Substitutions in a nanobody against a cyanobacterial peptide ABC transporter protein

A glutamine stands on a strand of the target, a polar residue in a site rich in methionine, leucine and valine, able to form hydrogen bonds through both its side chain and its backbone. The target is a peptide ABC transporter substrate-binding protein from Cyanophyceae, or possibly one domain of it, and the binder is a 114-residue nanobody. All structures and binding outcomes here are computer predictions, not measurements.

Target sequence: MSQPDPSSIHLRHSAFLPAAKNPQPTEPAAESRELVQLMVIGSAQGIESTIQNLHLRGFAHINEWSLIMPHSSGKLMRVLTRWVQQQP

Starting nanobody: QVQLQESGGGLVQAGGSLRLSCAASGSLSDGIPAGWYRQAPGKQREFVAISLLLIIQYAGSVKGRFTISRDNAKNTVYLQMNSLEPEDTAVYYCNVYKGRQQYWGQGTQVTVSA

Predicted complex (target, then binder):
């Protein structure tokens, strides 16, 4: 589980930031941030293992992820949603 | 607690269209996953479509023919069903994932005649 490669040329506004520390859903001004979603797709066991590993690395608490949901591939998914501050 | 009420089902000829609606009794926001499942007689309930913020997923059998959408101001989720086939005959259920639980409507019957 390396973090996404920052050298990706398809750069979106995604900042190389872990989950925000603030437990309250605080929305900055719309021009200053965007929603980013991370999907983990796989078997229930594979998803759980991945999320536990990310939790151990301090990326996101287990409870921040959505409930398990179907994915169009026929596999399962869980989704983490983050507000990401845009840099000028 | 979320109460869900589906409507818009009925009898339609193959090739026809129907639009299902799902009214929620509580507030829906973009962060609350909402979707559609269906159950044909003698079969297990199967996934049809789900919407969550930037994510929309469809079962392969309906992709390109069905479109999920939502109007959060009306607390309503829609399923536009085009090019209907007899195999689409089922009871269609709306569901919402909230508070780490799933909530279900009572279902609306869709019958597609040959």
């Amino acid at each position: 589980m390396s973090q996404p490669d920052p050298s990706s040329i398809h750069l979106r506004h995604s900042a190389f930031l872990p989950a925000a520390k603030n437990p309250q859903p605080t929305e900055p001004a719309a021009e200053s941030r965007e929603l980013v979603q991370l999907m983990v797709i796989g078997s229930a066991q594979g998803i759980e293992s991945t999320i536990q590993n990310l939790h151990l690395r301090g990326f996101a608490h287990i409870n921040e992820w959505s409930l398990i949901m179907p994915h169009s591939s026929g596999k399962l998914m869980r989704v983490l949603t983050r507000w990401v501050q845009q840099q000028p | 607690q979320v109460q869900l009420q589906e409507s818009g089902g009925g009898l339609v000829q193959a090739g026809g269209s129907l639009r299902l609606s799902c009214a929620a009794s509580g507030s829906l926001s973009d962060g609350i996953p909402a979707g559609w499942y269906r159950q044909a007689p003698g079969k297990q309930r199967e996934f049809v479509a789900i919407s969550l913020l930037l994510i929309i997923q469809y079962a392969g059998s309906v992709k390109g023919r069905f479109t999920i959408s939502r109007d959060n101001a009306k607390n309503t989720v829609y399923l536009q069903m085009n090019s209907l086939e007899p195999e689409d005959t089922a009871v269609y259920y709306c569901n919402v994932y909230k508070g780490r639980q799933q909530y279900w409507g009572q279902g609306t019957q869709v019958t597609v005649s040959a």

Numbering runs sequentially along each chain, without an antibody scheme. At the start, CDR2 residues L52 to I55 of the binder lie against the target's glutamine, Q37, and its strand neighbours L35, M39, V79 and T81. Binder P33, Y37, F47, I50 and Y97 gather around target M69 and P70. Binder Q57 reaches target H71 and S72, while R100 in CDR3 meets the target loop carrying W65 and L67. Each variant is made from, and compared with, the best design so far, called the incumbent.

Following L52S in CDR2, the binder is predicted to bind about as strongly as before. Leucine rests against target V79, whereas serine gives up that contact and hydrogen bonds to target Q37 through both backbone and side chain. The polar gain may offset the hydrophobic loss. The starting design remains the incumbent.

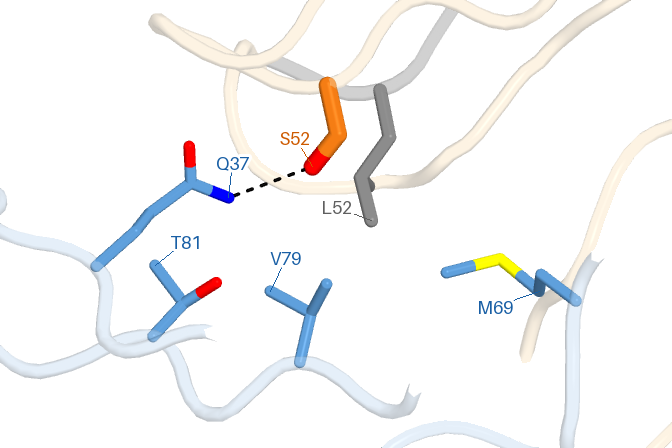
L52S, with the old side chain in gray, the new one in orange, and target Q37, M69, V79 and T81 in blue. In every panel, a dashed line is a polar contact in that particular model; the discussion ignores those that don't recur across predictions.

Bearing the L53V substitution in CDR2, the binder is predicted to bind far more strongly. Valine keeps leucine's contacts with target L35 and Q37 and loses the one with T81, while binder L52 gains a backbone hydrogen bond to Q37. Branched close to the backbone, valine favors an extended chain and may help CDR2 settle along the target strand. This variant becomes the incumbent.

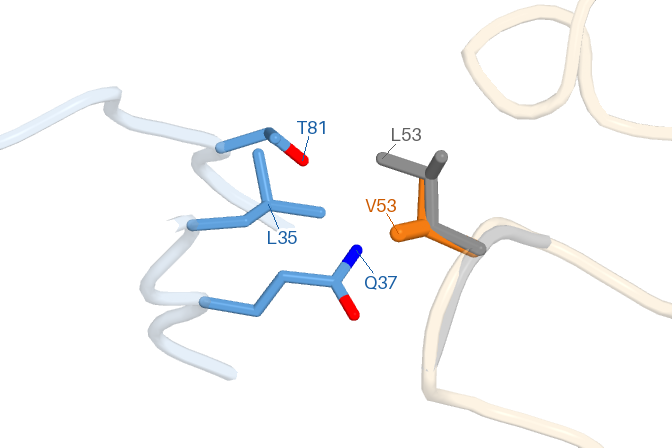
L53V beside target L35, Q37 and T81.

For the P33A variant, in CDR1, the computed verdict is an impaired binder. Alanine touches target M69 as proline does, but the pose shifts. Binder L52 gains contact with M69 and loses its backbone bond to target Q37, binder V53 leaves Q37, and binder R100 leaves target L67. Proline's rigidity may help hold the wider interface in place.

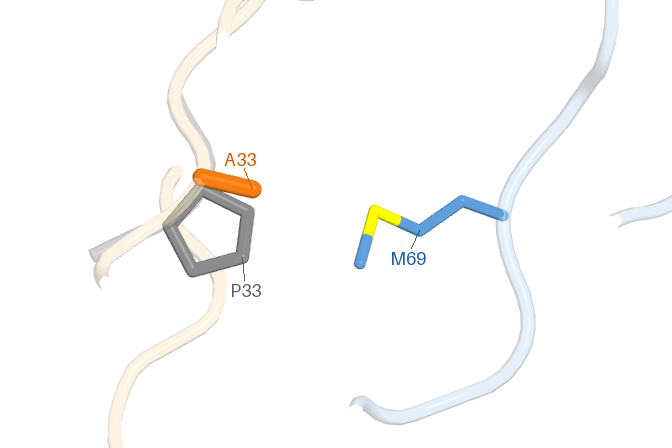
P33A beside target M69.

Following L54G in CDR2, the binder is expected to bind far more weakly. Leucine lies against target Q37 and forms a backbone hydrogen bond to it. The glycine variant cannot be placed reliably on the target, so its contacts are unknown. Removing the side chain and freeing the backbone plausibly loosens this stretch.

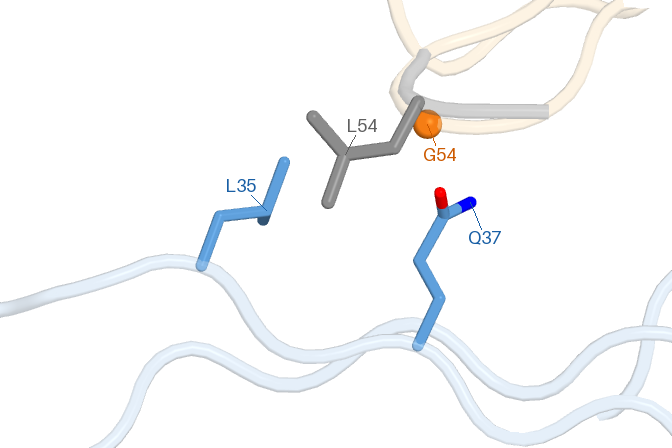
L54G laid onto the incumbent's pose, with target L35 and Q37.

Bearing L52F, the binder is predicted to bind the target more strongly. Phenylalanine preserves leucine's backbone bond to target Q37 and its contact with V79, and also reaches S66 and M69. The broad ring seems to cover a largely hydrophobic patch that leucine only partly occupies. The incumbent now carries L52F+L53V.

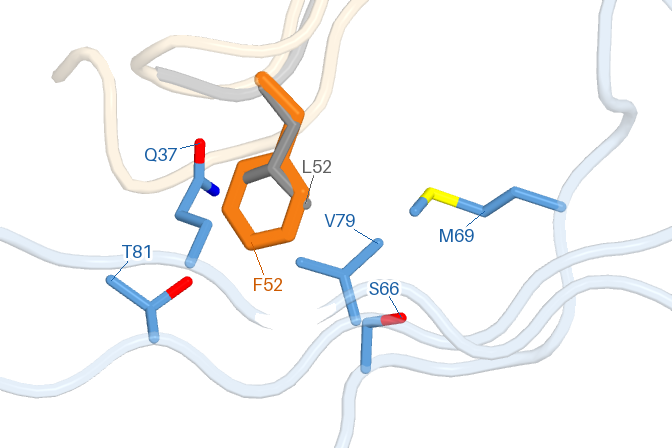
L52F among target Q37, S66, M69, V79 and T81.

The Q57L variant, in CDR2, is modelled as a roughly equivalent binder. Glutamine hydrogen bonds to target H71 and S72 and lies against both, as well as M77. Leucine keeps only the contacts with H71 and M77, without the hydrogen bonds, and binder I55 loses touch with M77. Those bonds may bring little net benefit, as often happens where water competes for them. The incumbent keeps Q57.

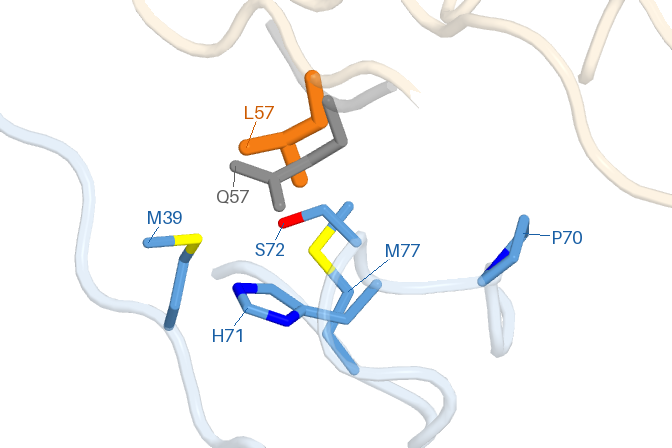
Q57L near target H71, S72 and M77.

Following F52S, predicted binding is far weaker. Serine retains the backbone bond to target Q37 and adds a side-chain bond, but the ring's contacts with S66, M69 and V79 disappear. Binder Y37 also parts from target P70, and binder V53 from target Q37. Serine matches leucine in the starting design, but here it apparently has much more to replace.

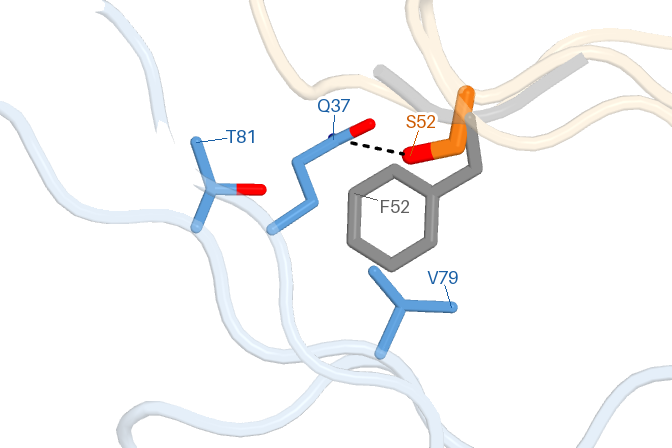
F52S with target Q37, V79 and T81, the incumbent laid onto the variant's pose.

Bearing F52W, the binder is expected to bind far less strongly. Tryptophan still meets target S66, M69 and V79, but the pose moves and the backbone bond to Q37 is lost. The larger ring system may fit only by pushing CDR2 out of line with the strand.

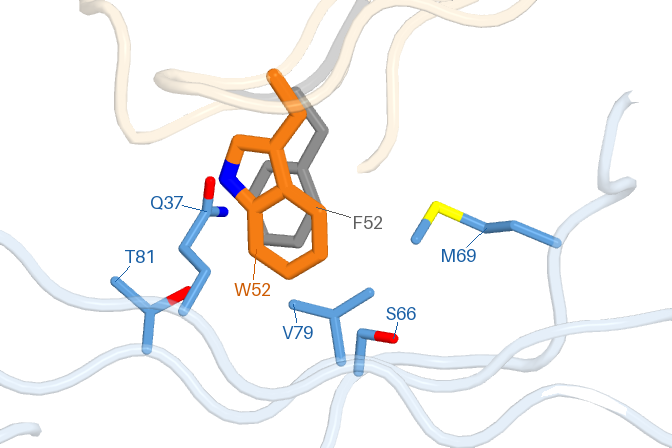
F52W among target Q37, S66, M69, V79 and T81.

For the R100F variant, in CDR3, the predicted verdict is a severely impaired binder. Arginine hydrogen bonds to the backbone of target W65 and leans on L67, although it sits near the like charge of target R78. Phenylalanine only grazes L67. Any relief from charge repulsion appears too small to pay for the lost contacts.

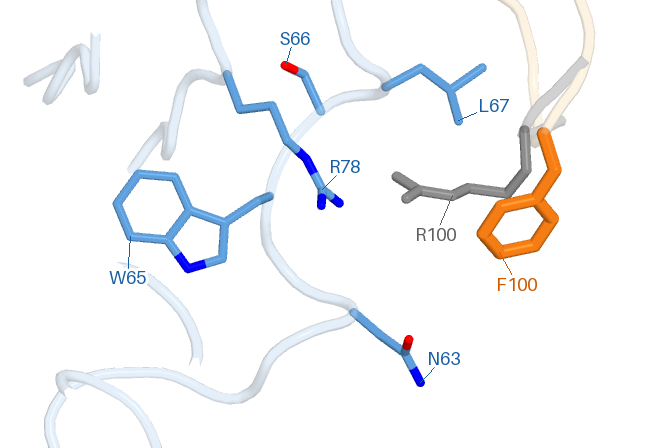
R100F near target W65, L67 and R78.

Following I55F in CDR2, the binder is computed to bind far more weakly. Isoleucine makes a backbone bond to target Q37 and nestles among Q37, M39, M77 and V79. No dependable arrangement of the complex emerges with phenylalanine, so it is only an inference that the ring overfills this space.

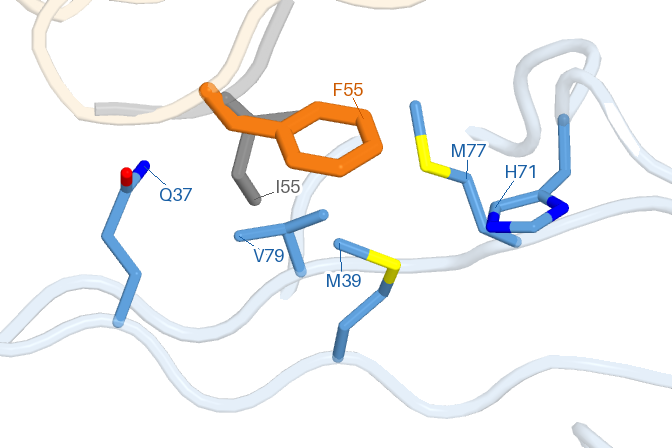
I55F laid onto the incumbent's pose, with target Q37, M39, M77 and V79.

Bearing I55V, the binder has about the same predicted binding strength. Valine keeps the backbone bond to target Q37 and touches the same residues as isoleucine. Together with the phenylalanine result, this suggests a space suited to compact, branched side chains. The incumbent retains I55.

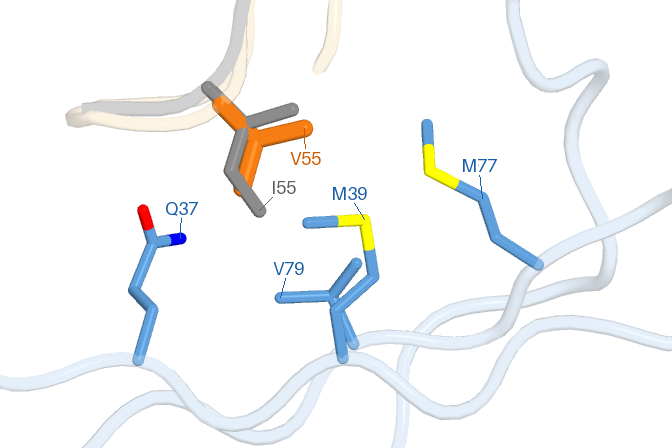
I55V among target Q37, M39, M77 and V79.

The R100Y variant is modelled as a greatly impaired binder. Tyrosine loses arginine's bond to the target W65 backbone and makes only glancing contact with L67. Its hydroxyl can donate a hydrogen bond, but the rigid ring presumably cannot deliver it where flexible arginine reaches.

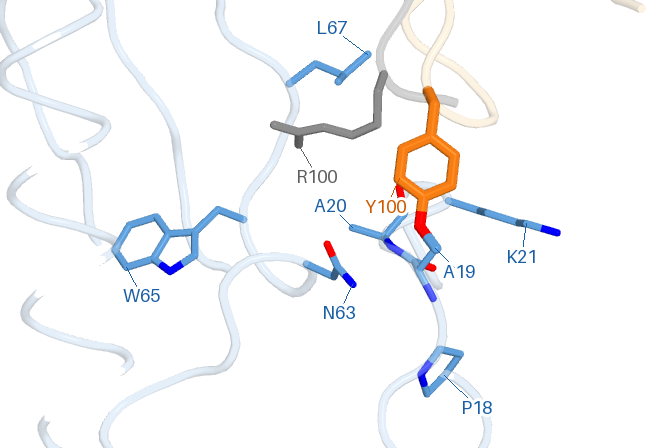
R100Y with target P18 to K21, N63, W65 and L67.

Following R100T, the binder is predicted to bind more weakly. The bond to target W65 is again missing, and little contact with L67 survives. Threonine is polar but probably too short to span the gap to this loop.

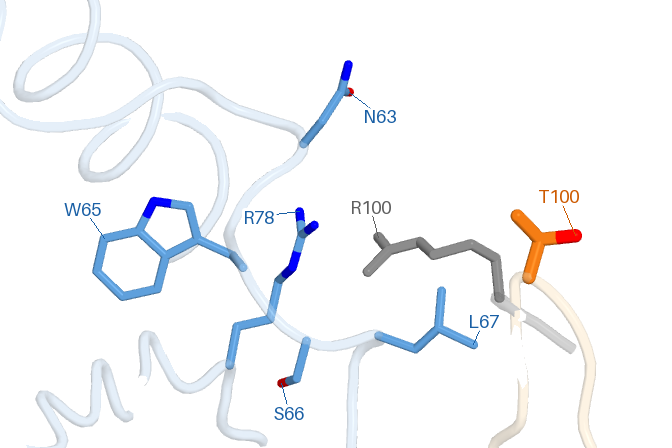
R100T near target W65, L67 and R78.

Bearing Y97P in CDR3, the binder is expected to bind far less strongly. Tyrosine lies across target L67 and M69, whereas proline merely brushes L67. Binder R100 also loses its contacts with target W65 and L67 and is no longer near R78. Proline restricts the backbone and lacks an amide hydrogen, so it may reshape CDR3 beyond its own position.

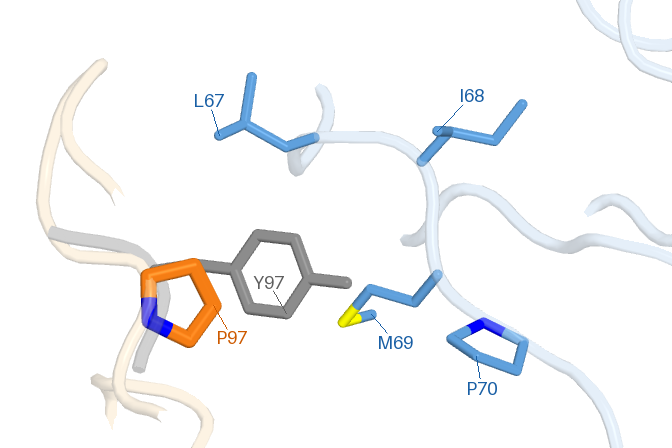
Y97P beside target L67, I68, M69 and P70.

For the R100I variant, the computed verdict is an impaired binder. Isoleucine's side chain cannot replace the hydrogen bond to target W65 and, although hydrophobic, hardly reaches L67. Every replacement tried for R100 loses these interactions. The aromatic ones fare worst, a difference the contacts do not explain.

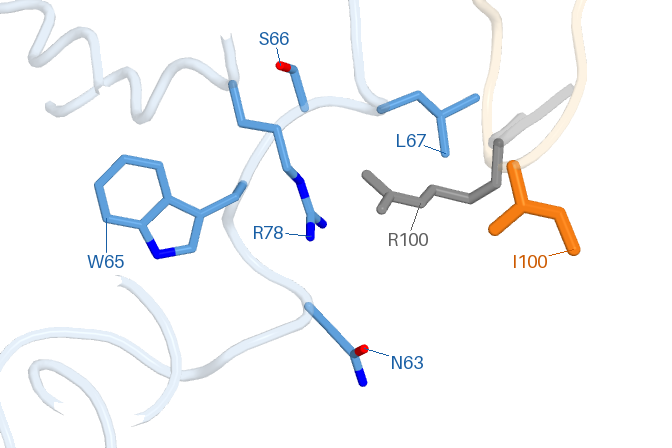
R100I near target W65, L67 and R78.

Following F52Y, predicted binding is about as strong as before. Tyrosine keeps the backbone bond to target Q37 and the contacts with M69 and V79, and exchanges the S66 contact for a hydrogen bond to T81. A single six-membered ring appears to fit with or without a hydroxyl. The incumbent keeps F52.

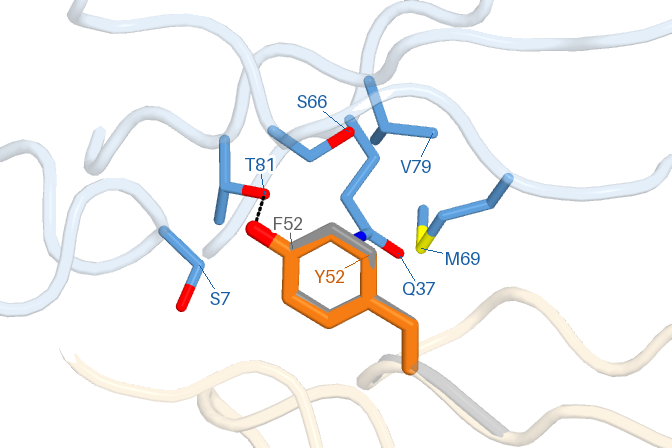
F52Y with target Q37, S66, M69, V79 and T81, the incumbent laid onto the variant's pose.

Bearing Y97R, the binder is predicted to bind less strongly. Arginine still contacts target L67 and M69 and adds a hydrogen bond to the backbone of I68, so the contacts alone do not account for the decline. A flexible, charged chain may suit this hydrophobic surface less well than a flat ring.

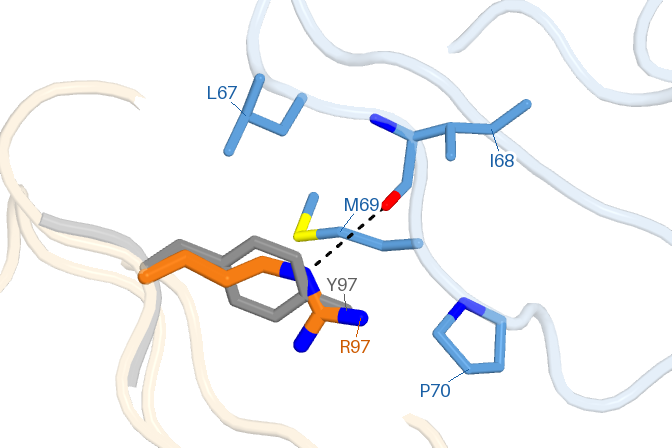
Y97R beside target L67, I68, M69 and P70.

The Y58E variant, in CDR2, is modelled as a roughly equivalent binder. Tyrosine and glutamate each make only marginal contact with target S72, which probably explains why so large a chemical change matters so little. The incumbent stays as it is.

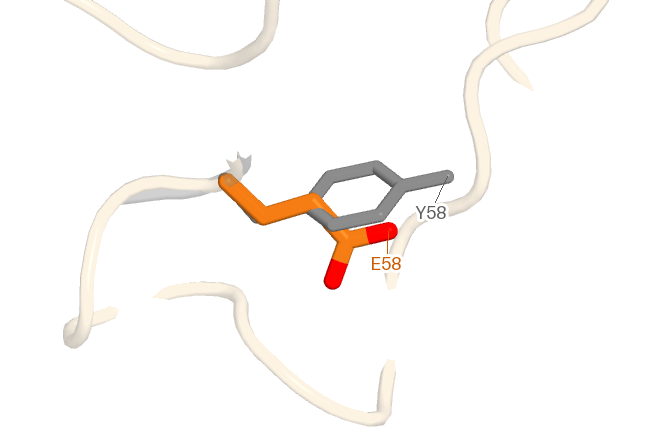
Y58E, with no target residue close enough to be drawn.

The best design overall is L52F+L53V. It is predicted to bind far more strongly than the starting nanobody, and its modelled interface carries moderate confidence.

Final nanobody: QVQLQESGGGLVQAGGSLRLSCAASGSLSDGIPAGWYRQAPGKQREFVAISFVLIIQYAGSVKGRFTISRDNAKNTVYLQMNSLEPEDTAVYYCNVYKGRQQYWGQGTQVTVSA

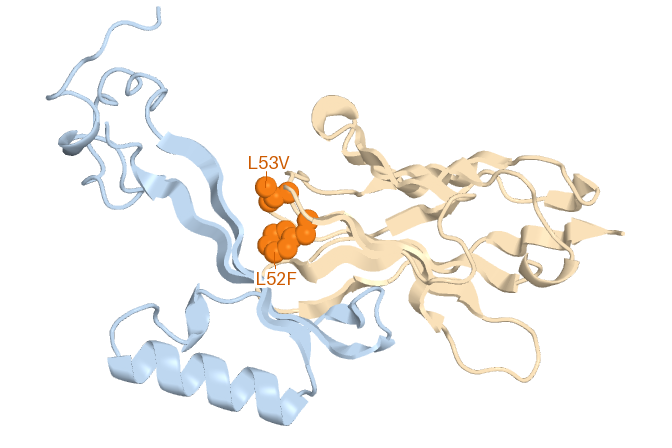
The whole final complex, with the target in pale blue, the binder in pale orange, and the side chains changed by L52F+L53V as orange spheres.

Against this target, the predictions favor a CDR2 whose backbone hydrogen bonds to target Q37 from binder positions 52, 54 and 55, with side chains sized to preserve that fit. Position 52 does best with phenylalanine or tyrosine over target M69 and V79. Position 53 prefers valine to leucine beside target L35, position 54 prefers leucine to glycine, and position 55 takes isoleucine or valine among target M39, M77 and V79.

Elsewhere on the binder, they favor proline at 33 against target M69, tyrosine at 97 across target L67 and M69, and arginine at 100 reaching the target W65 backbone despite the nearby positive charge. Binder positions 57 and 58 tolerate leucine and glutamate respectively, while binder Y37, F47 and I50 contact the target but remain untested. The changes to avoid are excess bulk in CDR2, such as tryptophan at 52 or phenylalanine at 55, shrinking the ring at 52 to serine, and arginine at 97. The predictions also disfavor aromatic or short branched residues at 100, and the changes in backbone freedom that come with alanine at 33, glycine at 54 or proline at 97.